Fitting a nanobody to a helical face of SufBD

A surface built from hydrophobic side chains, with polar groups scattered among them, posed a double problem for a binder. It had to cover the nonpolar parts closely enough to exclude water, yet avoid burying charges or hydrogen-bonding groups without partners. Such a surface, on a largely helical SufBD protein sequence from Bacillota, was the target for the nanobody described here. All structures and outcomes came from computational prediction, and none was confirmed by experiment.

Target sequence: MMNDIMKVLRDKDDKKAYAMLKEIIAKSATSEEYYSYFDDFSELMNAKNSYVRIRGFTLCCAQARWDERGKLKNILPGILAQLHDDKPSIRTACLH

Starting nanobody: EVQLVESGGGLVQAGGSLRLSCVASGIDDGFDFAAWYRQPPGNERDWVATILLGSTYYADSVKGRFTVSRDNAKNTLYLQMNSLEPEDTATYYCWDIVAHIWGQGTLVTVSS

Here is the predicted structure of the unmutated complex.
Amino acid sequence: MMNDIMKVLRDKDDKKAYAMLKEIIAKSATSEEYYSYFDDFSELMNAKNSYVRIRGFTLCCAQARWDERGKLKNILPGILAQLHDDKPSIRTACLH
Amino acid sequence: EVQLVESGGGLVQAGGSLRLSCVASGIDDGFDFAAWYRQPPGNERDWVATILLGSTYYADSVKGRFTVSRDNAKNTLYLQMNSLEPEDTATYYCWDIVAHIWGQGTLVTVSS
Repeated sequence: MMNDIMKVLRDKDDKKAYAMLKEIIAKSATSEEYYSYFDDFSELMNAKNSYVRIRGFTLCCAQARWDERGKLKNILPGILAQLHDDKPSIRTACLH
Repeated sequence: EVQLVESGGGLVQAGGSLRLSCVASGIDDGFDFAAWYRQPPGNERDWVATILLGSTYYADSVKGRFTVSRDNAKNTLYLQMNSLEPEDTATYYCWDIVAHIWGQGTLVTVSS
């Protein structure tokens, strides 16, 4: 199940990936069920493809209300700094 | 097919106000993840404001003067700009982060 989801999220086919993204974001507004996959979503931000990196970012942000372990809180300032640069980018390793 | 169109730019005197609009067509994501950037004449594009699922962030130069907001029913992102200064003169662009698309820009000129 999660392997299939991640395969879609890494795919260049934006239609399927966008639909999956919207579904997870919508469910995360009222359910913590996806928070346990935070590390998987965060790993998407290491992808070569910028659309895949953006998907990872948005899925991590969608978990904000469930972030009891501080996973998003720890990485968000670095990601925002990259996003708010003159040439915005999104990566988990913002200091490299 | 998917487009973002900015509007609301124009010529305004220092101290004035403008509200910029960014209307999305071909996509209905509610601007849950979106940003405003600006490009002053002859300069690089600068970050202005970001909205992430209701949380808002602002560049220090615009804090307290600019407000980003959205109206999901109209599929529209807004930038309310108050207490405008000549240094705010720029072409303003909206960015739908999820769709990874930019608008064409709307020019704001603030005269002294």

Residues were numbered sequentially along each chain, without an antibody numbering scheme. Each round made substitutions in the parent, the best design up to that point, and was judged against it.

Round 1 changed the nanobody's threonine 50 to histidine and isoleucine 97 to phenylalanine. Thr50, in the CDR2 loop, had hydrogen-bonded to target His84, while Ile97 in CDR3 had grazed target Ile54 and Leu83. The calculation disfavored the pair. His50 found no steady partner, Phe97 made only light contact, and the nanobody shifted, losing the bond from its framework Tyr37 to the backbone of target Leu83. Histidine may have been too bulky to take over threonine's role.

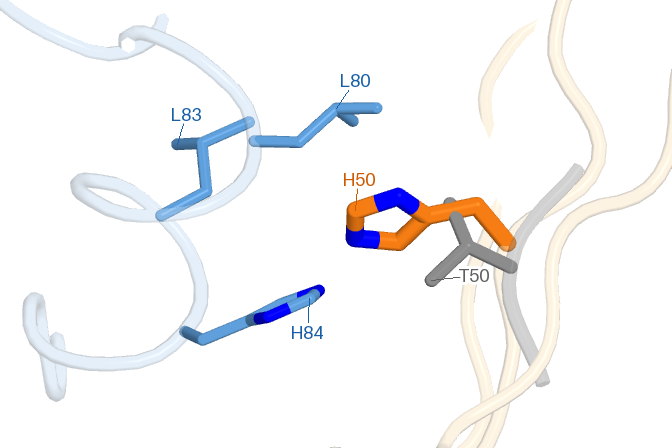
Threonine 50 to histidine near target Leu80, Leu83 and His84, with the old side chain gray, the new one orange and target residues blue. Throughout, dashed lines are the polar contacts of just the one model drawn; only those that persist from model to model count as bonds in the text.

Round 2 changed threonine 50 to leucine, removing the hydroxyl near target His84, and alanine 99 to tryptophan, at a CDR3 position with no steady contact. The modelled interaction got weaker. Trp99 packed against target Tyr18 and hydrogen-bonded to it, but Leu50 only brushed target Leu80. The new contacts possibly failed to repay the lost bond to His84.

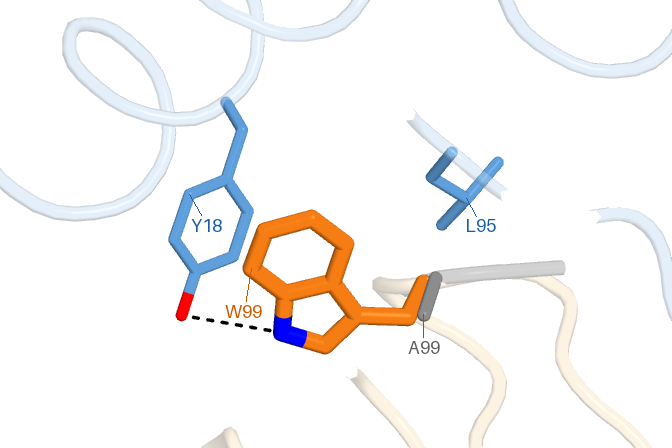
Alanine 99 to tryptophan beside target Tyr18 and Leu95.

Round 3 combined phenylalanine 33 to isoleucine with isoleucine 97 to leucine. Phe33 in CDR1 had rested on target Ile25, Thr58 and Cys61, while Ile97 lay loosely against Ile54 and Leu83. This variant was strongly disfavored and could not be placed reliably on the target. Loss of the broad aromatic ring was a plausible cause.

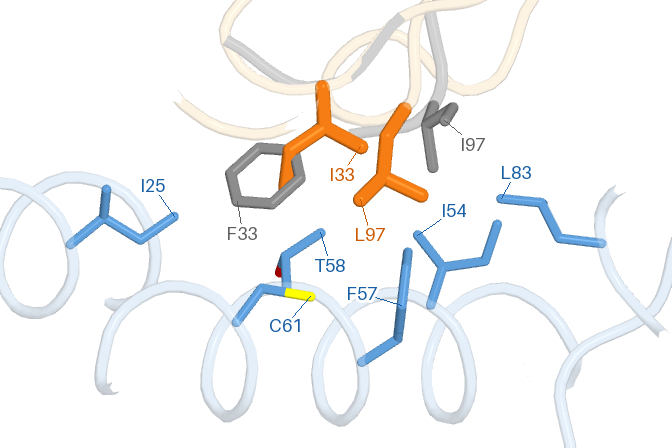
Phenylalanine 33 to isoleucine and isoleucine 97 to leucine, overlaid on the parent's pose near target Ile25, Ile54 and Thr58.

Round 4 changed aspartate 28 to glutamate, aspartate 29 to serine, leucine 53 to aspartate and isoleucine 97 to valine. Asp28 in CDR1 had made a backbone hydrogen bond with target Lys22; the others had lightly touched target residues including Tyr18, Cys61 and Ile54, respectively. The modelled interaction became far weaker, leaving no dependable structure from which to assign a cause.

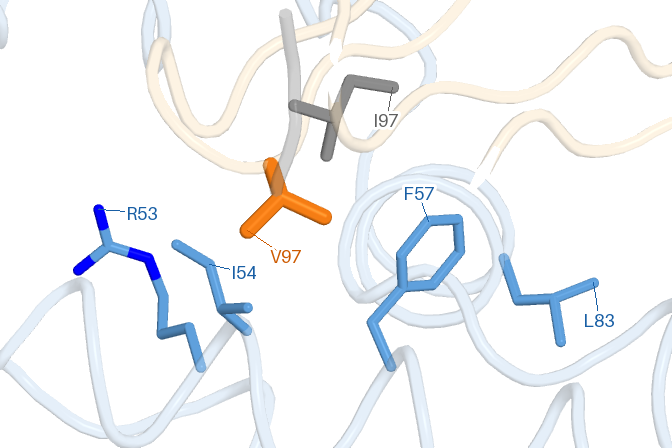
Isoleucine 97 to valine near target Ile54, Phe57 and Leu83.

In round 5, the substitutions were aspartate 29 to glutamate and tyrosine 57 to histidine. Asp29 had skimmed target Tyr18, and Tyr57 in CDR2 had leaned on target Leu80. The calculation preferred the parent. Glu29 hydrogen-bonded to target Tyr18 and made a backbone bond with Lys22, and His57 still met Leu80. However, the nanobody moved and its Thr50 released target His84, so local gains may have been offset elsewhere.

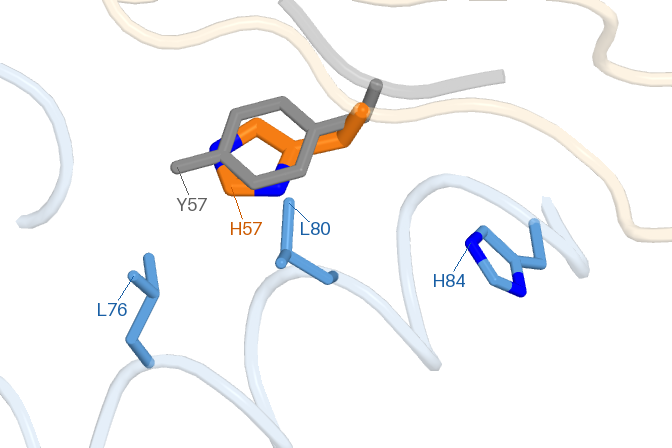
Tyrosine 57 to histidine beside target Leu76, Leu80 and His84.

Round 6 changed tryptophan 95 to methionine and isoleucine 97 to tryptophan, both in CDR3. Trp95 had covered target Ile54, Leu83 and Pro88, whereas Ile97 scarcely reached the first two. The modelled interaction got stronger, and this design became the parent.

Trp97 now packed against target Ile54, Phe57 and Leu83, and Met95 against Tyr51 and Ile54. The pose shifted, giving framework Asp46 a salt bridge to target Lys87 while the nanobody's Tyr37 and Thr50 lost their hydrogen bonds. A large ring at 97 with a flexible neighbor probably fitted this hydrophobic patch better, although neither substitution was tested alone.

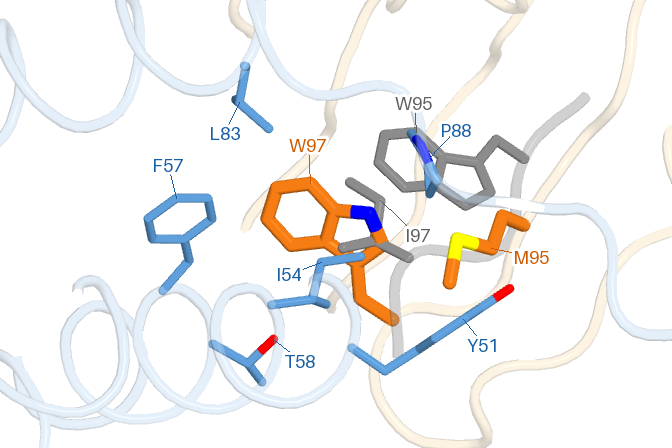
Isoleucine 97 to tryptophan and tryptophan 95 to methionine among target Tyr51, Ile54, Phe57 and Leu83.

Round 7 changed tryptophan 97 to isoleucine, alanine 99 to proline, histidine 100 to asparagine and isoleucine 101 to proline. Besides Trp97 on its patch, Ala99 had met target Tyr18, and Ile101 had grazed target Leu95. His100 had bonded to target Asp14 and lain against Tyr51 and Arg55. The calculation heavily disfavored the set, and no credible pose emerged. Removing the ring while adding prolines likely disturbed both packing and loop shape.

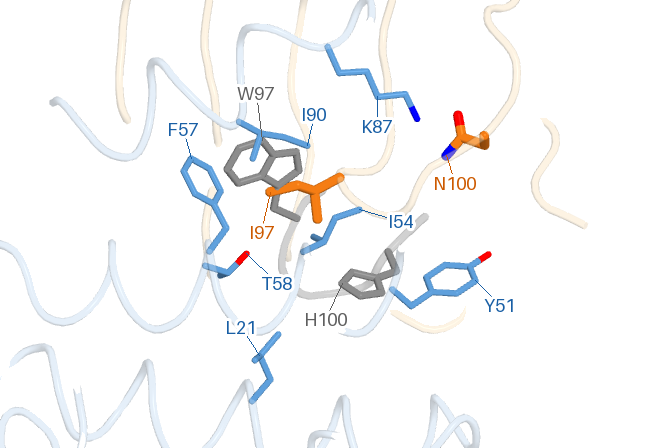
Tryptophan 97 to isoleucine and histidine 100 to asparagine near target Tyr51, Ile54 and Phe57.

Round 8 brought aspartate 28 to threonine, valine 98 to leucine, alanine 99 to glycine and histidine 100 to glycine. Asp28 had formed a salt bridge with target Lys22, Val98 had contacted target Tyr18 and Ile25, and Ala99 and His100 sat as before. The modelled interaction was much weaker, with no trustworthy placement. Adjacent glycines may have made CDR3 too flexible while stripping away its contacts.

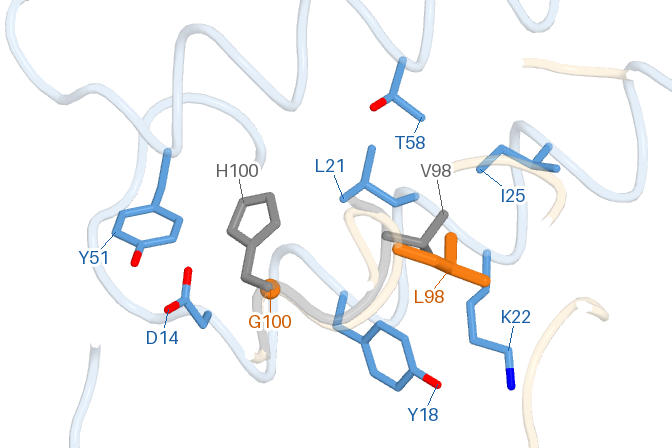
Valine 98 to leucine and histidine 100 to glycine, overlaid on the parent's pose near target Asp14, Tyr18, Ile25 and Tyr51.

Round 9 changed aspartate 28 to tryptophan and valine 98 to glycine, replacing the partner of target Lys22 and the side chain against target Tyr18 and Ile25. It was sharply disfavored, and the pose became uncertain. Glycine could have left a gap against the helix, though the bulky replacement at 28 may also have mattered.

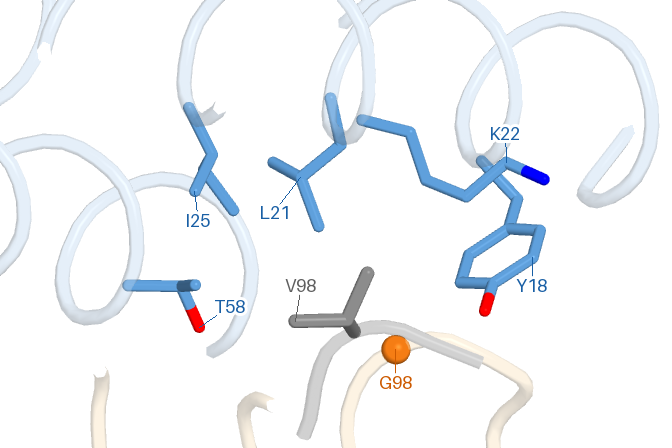
Valine 98 to glycine beside target Tyr18, Leu21 and Ile25.

Round 10 changed aspartate 28 to threonine, serine 55 to arginine, tyrosine 57 to leucine and histidine 100 to glutamine. Ser55 in CDR2 had lacked a steady partner. On the target, Asp28 had engaged Lys22, Tyr57 had covered Leu76 and Leu80, and His100 had reached Asp14, Tyr51 and Arg55. The calculation favored the combination, and all four were carried forward.

Gln100 packed against target Tyr51 and hydrogen-bonded to its backbone and to target Arg55. Leu57 kept contact with target Leu80, the nanobody's Arg55 brushed target Leu72, and Thr28 held nothing steadily. Glutamine's amide, able to both donate and accept hydrogen bonds, plausibly suited this polar spot. The salt bridge at 28 was dispensable in this combination.

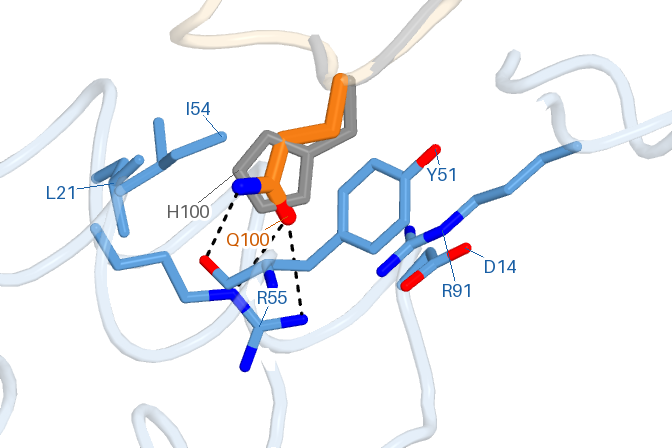
Histidine 100 to glutamine among target Asp14, Tyr51 and Arg55.

Round 11 paired phenylalanine 33 to tyrosine with leucine 53 to glutamate. Phe33 had spanned target Ile25, Thr58, Cys61 and Ala62, and Leu53 in CDR2 had just reached the latter two. The modelled interaction weakened greatly. Tyr33 lost Cys61, Glu53 only grazed Ile25, and framework Arg45 let go of target Pro88, Ser89 and Ile90. A hydroxyl and a charge were probably costly beside this mostly nonpolar patch.

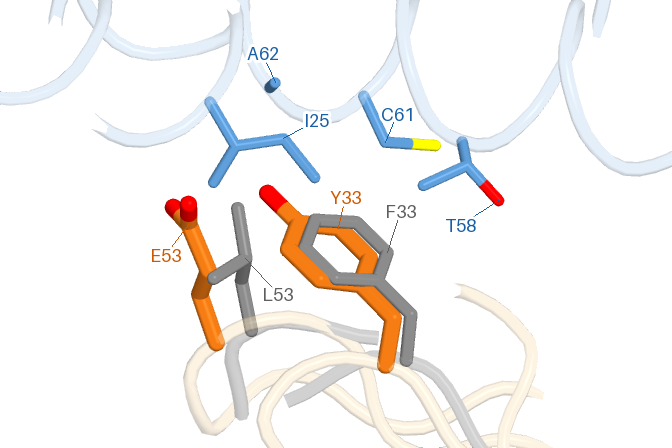
Phenylalanine 33 to tyrosine and leucine 53 to glutamate near target Ile25, Thr58, Cys61 and Ala62.

Round 12 changed leucine 52 to isoleucine, arginine 55 to serine, valine 98 to proline and isoleucine 101 to leucine. Their target partners had been Phe57 for Leu52, a faintly touched Leu72 for Arg55, Tyr18, Leu21 and Ile25 for Val98, and Leu95 for Ile101. The variant was strongly disfavored and had no reliable pose. Proline may have distorted CDR3, but its effect could not be separated from the others.

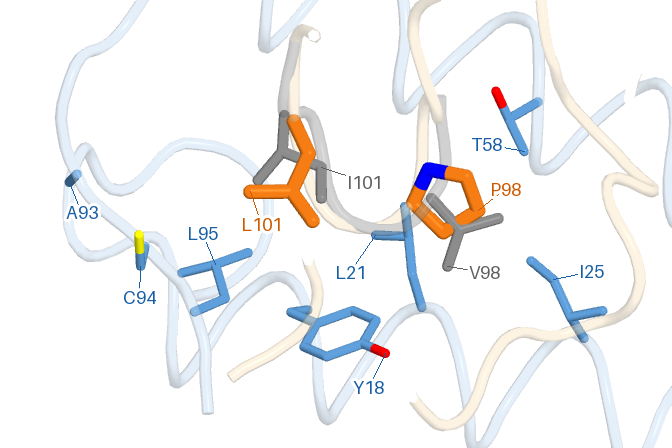
Valine 98 to proline and isoleucine 101 to leucine, overlaid on the parent's pose near target Tyr18, Ile25 and Leu95.

Round 13 changed arginine 55 to phenylalanine and alanine 99 to phenylalanine, where the old residues had brushed target Leu72 and rested on target Tyr18, respectively. A much weaker modelled interaction followed, without a settled arrangement. Crowding at 99 was one possibility, although tryptophan had found room there in the starting pose.

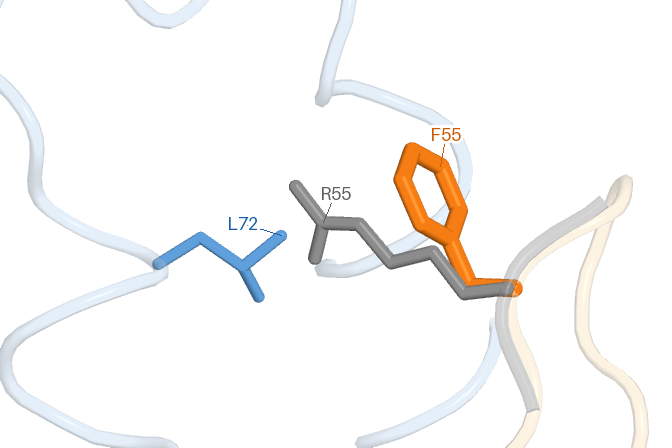
Arginine 55 to phenylalanine, overlaid on the parent's pose beside target Leu72.

Round 14 changed phenylalanine 33 to leucine, leucine 52 to phenylalanine, valine 98 to aspartate and glutamine 100 to alanine. Phe33 and Val98 had shared the surface around target Ile25, Leu52 had met target Phe57, and Gln100 had bonded to target Tyr51 and Arg55. The calculation disfavored this by a wide margin and gave no convincing complex. A carboxylate facing hydrophobic residues and the loss of an amide were both likely liabilities.

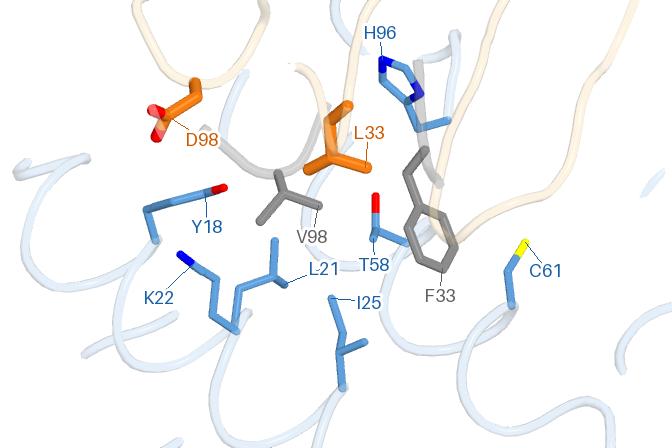
Phenylalanine 33 to leucine and valine 98 to aspartate near target Tyr18, Leu21, Ile25 and Thr58.

Round 15 swapped two residues, methionine 95 to tryptophan and tryptophan 97 to methionine. Met95 had touched target Tyr51 and Ile54, and Trp97 target Ile54, Phe57 and Leu83. The modelled interaction got weaker. Trp95 reached Ile54 and Pro88, while Met97 kept Ile54 and Phe57 but missed Leu83. Framework Tyr37 regained its hydrogen bond, though other framework packing was lost. With composition unchanged, the ring's location appeared to matter.

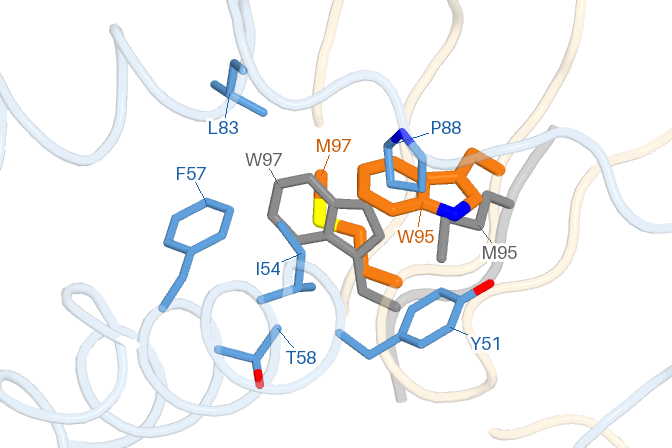
Tryptophan 97 to methionine and methionine 95 to tryptophan among target Ile54, Phe57, Leu83 and Pro88.

Round 16 changed leucine 57 to valine, alanine 59 to leucine, methionine 95 to threonine and tryptophan 97 to methionine. Leu57 had contacted target Leu80, Ala59 had skimmed target His84, and the CDR3 pair had covered the patch around target Ile54. The result was heavily disfavored, its pose unresolved. Smaller side chains at 95 and 97 probably left that patch underfilled.

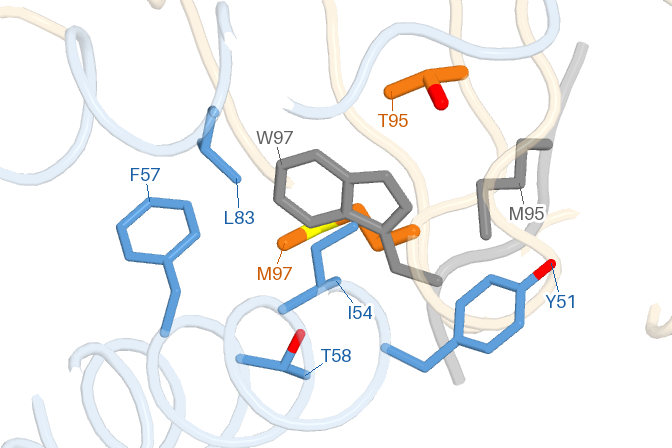
Tryptophan 97 to methionine and methionine 95 to threonine near target Tyr51, Ile54, Phe57 and Leu83.

Round 17 changed glycine 54 to aspartate and alanine 99 to serine. Gly54 in CDR2 had made no lasting contact, and Ala99 had lain against target Tyr18. The modelled interaction grew stronger, making this the new parent. Asp54 still had no steady partner, and Ser99 stayed on Tyr18. The nanobody's Arg55 gained packing with target Leu76, while its Arg45 and Leu57 lost contacts. These changes did not clearly explain the gain.

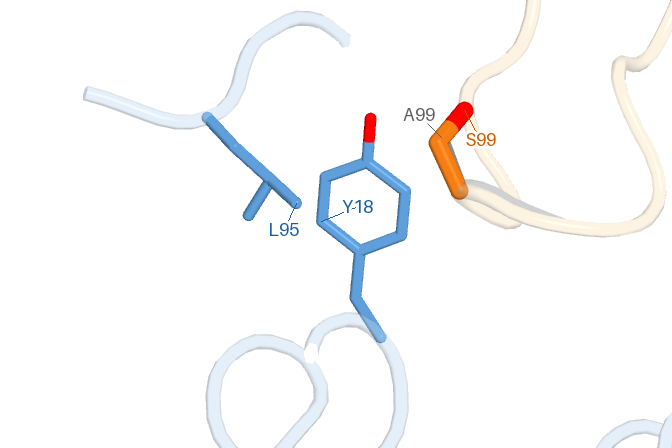
Alanine 99 to serine beside target Tyr18 and Leu95.

Round 18 changed threonine 28 to aspartate, phenylalanine 31 to leucine, arginine 55 to serine and glutamine 100 to arginine. The two CDR1 residues had lacked steady contacts, the nanobody's Arg55 had rested on target Leu76, and Gln100 had bonded to target Tyr51 and Arg55. The calculation strongly disfavored the variant and could not position it with confidence. Arginine at 100 may have been repelled by the target's Arg55.

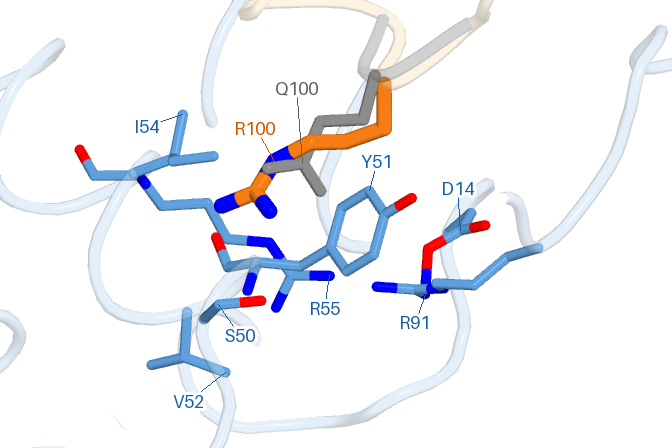
Glutamine 100 to arginine near target Asp14, Tyr51 and Arg55.

The best design was that of round 17, with a modelled interaction far stronger than at the start. It carried Thr28, Asp54, Arg55, Leu57, Met95, Trp97, Ser99 and Gln100.

Final nanobody: EVQLVESGGGLVQAGGSLRLSCVASGITDGFDFAAWYRQPPGNERDWVATILLDRTLYADSVKGRFTVSRDNAKNTLYLQMNSLEPEDTATYYCMDWVSQIWGQGTLVTVSS

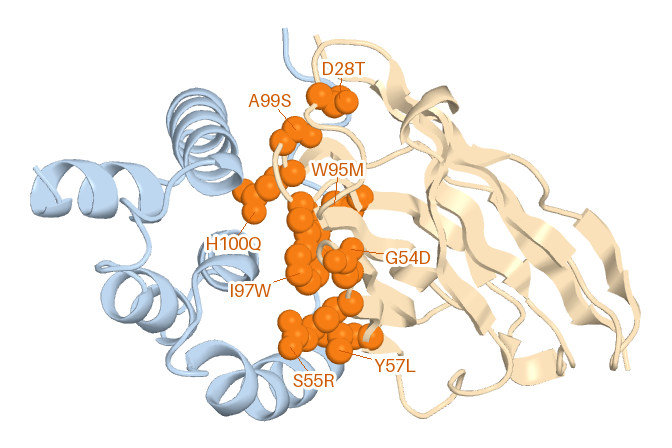
The whole final complex, with the target pale blue, the nanobody pale orange and side chains that differ from the start as orange spheres.

Overall, the predictions favored a hydrophobic center with well-placed rings: Trp97 against target Ile54, Phe57 and Leu83, a flexible Met95 beside it, and Phe33 over target Ile25, Thr58, Cys61 and Ala62. They favored a compact valine at 98 and a small residue at 99 against target Tyr18, with a neutral glutamine at 100 bonding to target Tyr51 and Arg55. The framework also carried part of the modelled interface, with Trp47 on target Leu80, Leu83 and His84, Trp102 on target Tyr51, Pro88 and Ile90, and Asp46 paired with target Lys87.

The calculation disfavored designs that replaced Phe33 or Val98, shrank Trp97, put an acid at 53, or introduced proline or glycine into CDR3. Because every round combined substitutions, these predicted preferences applied most securely to the combinations tested.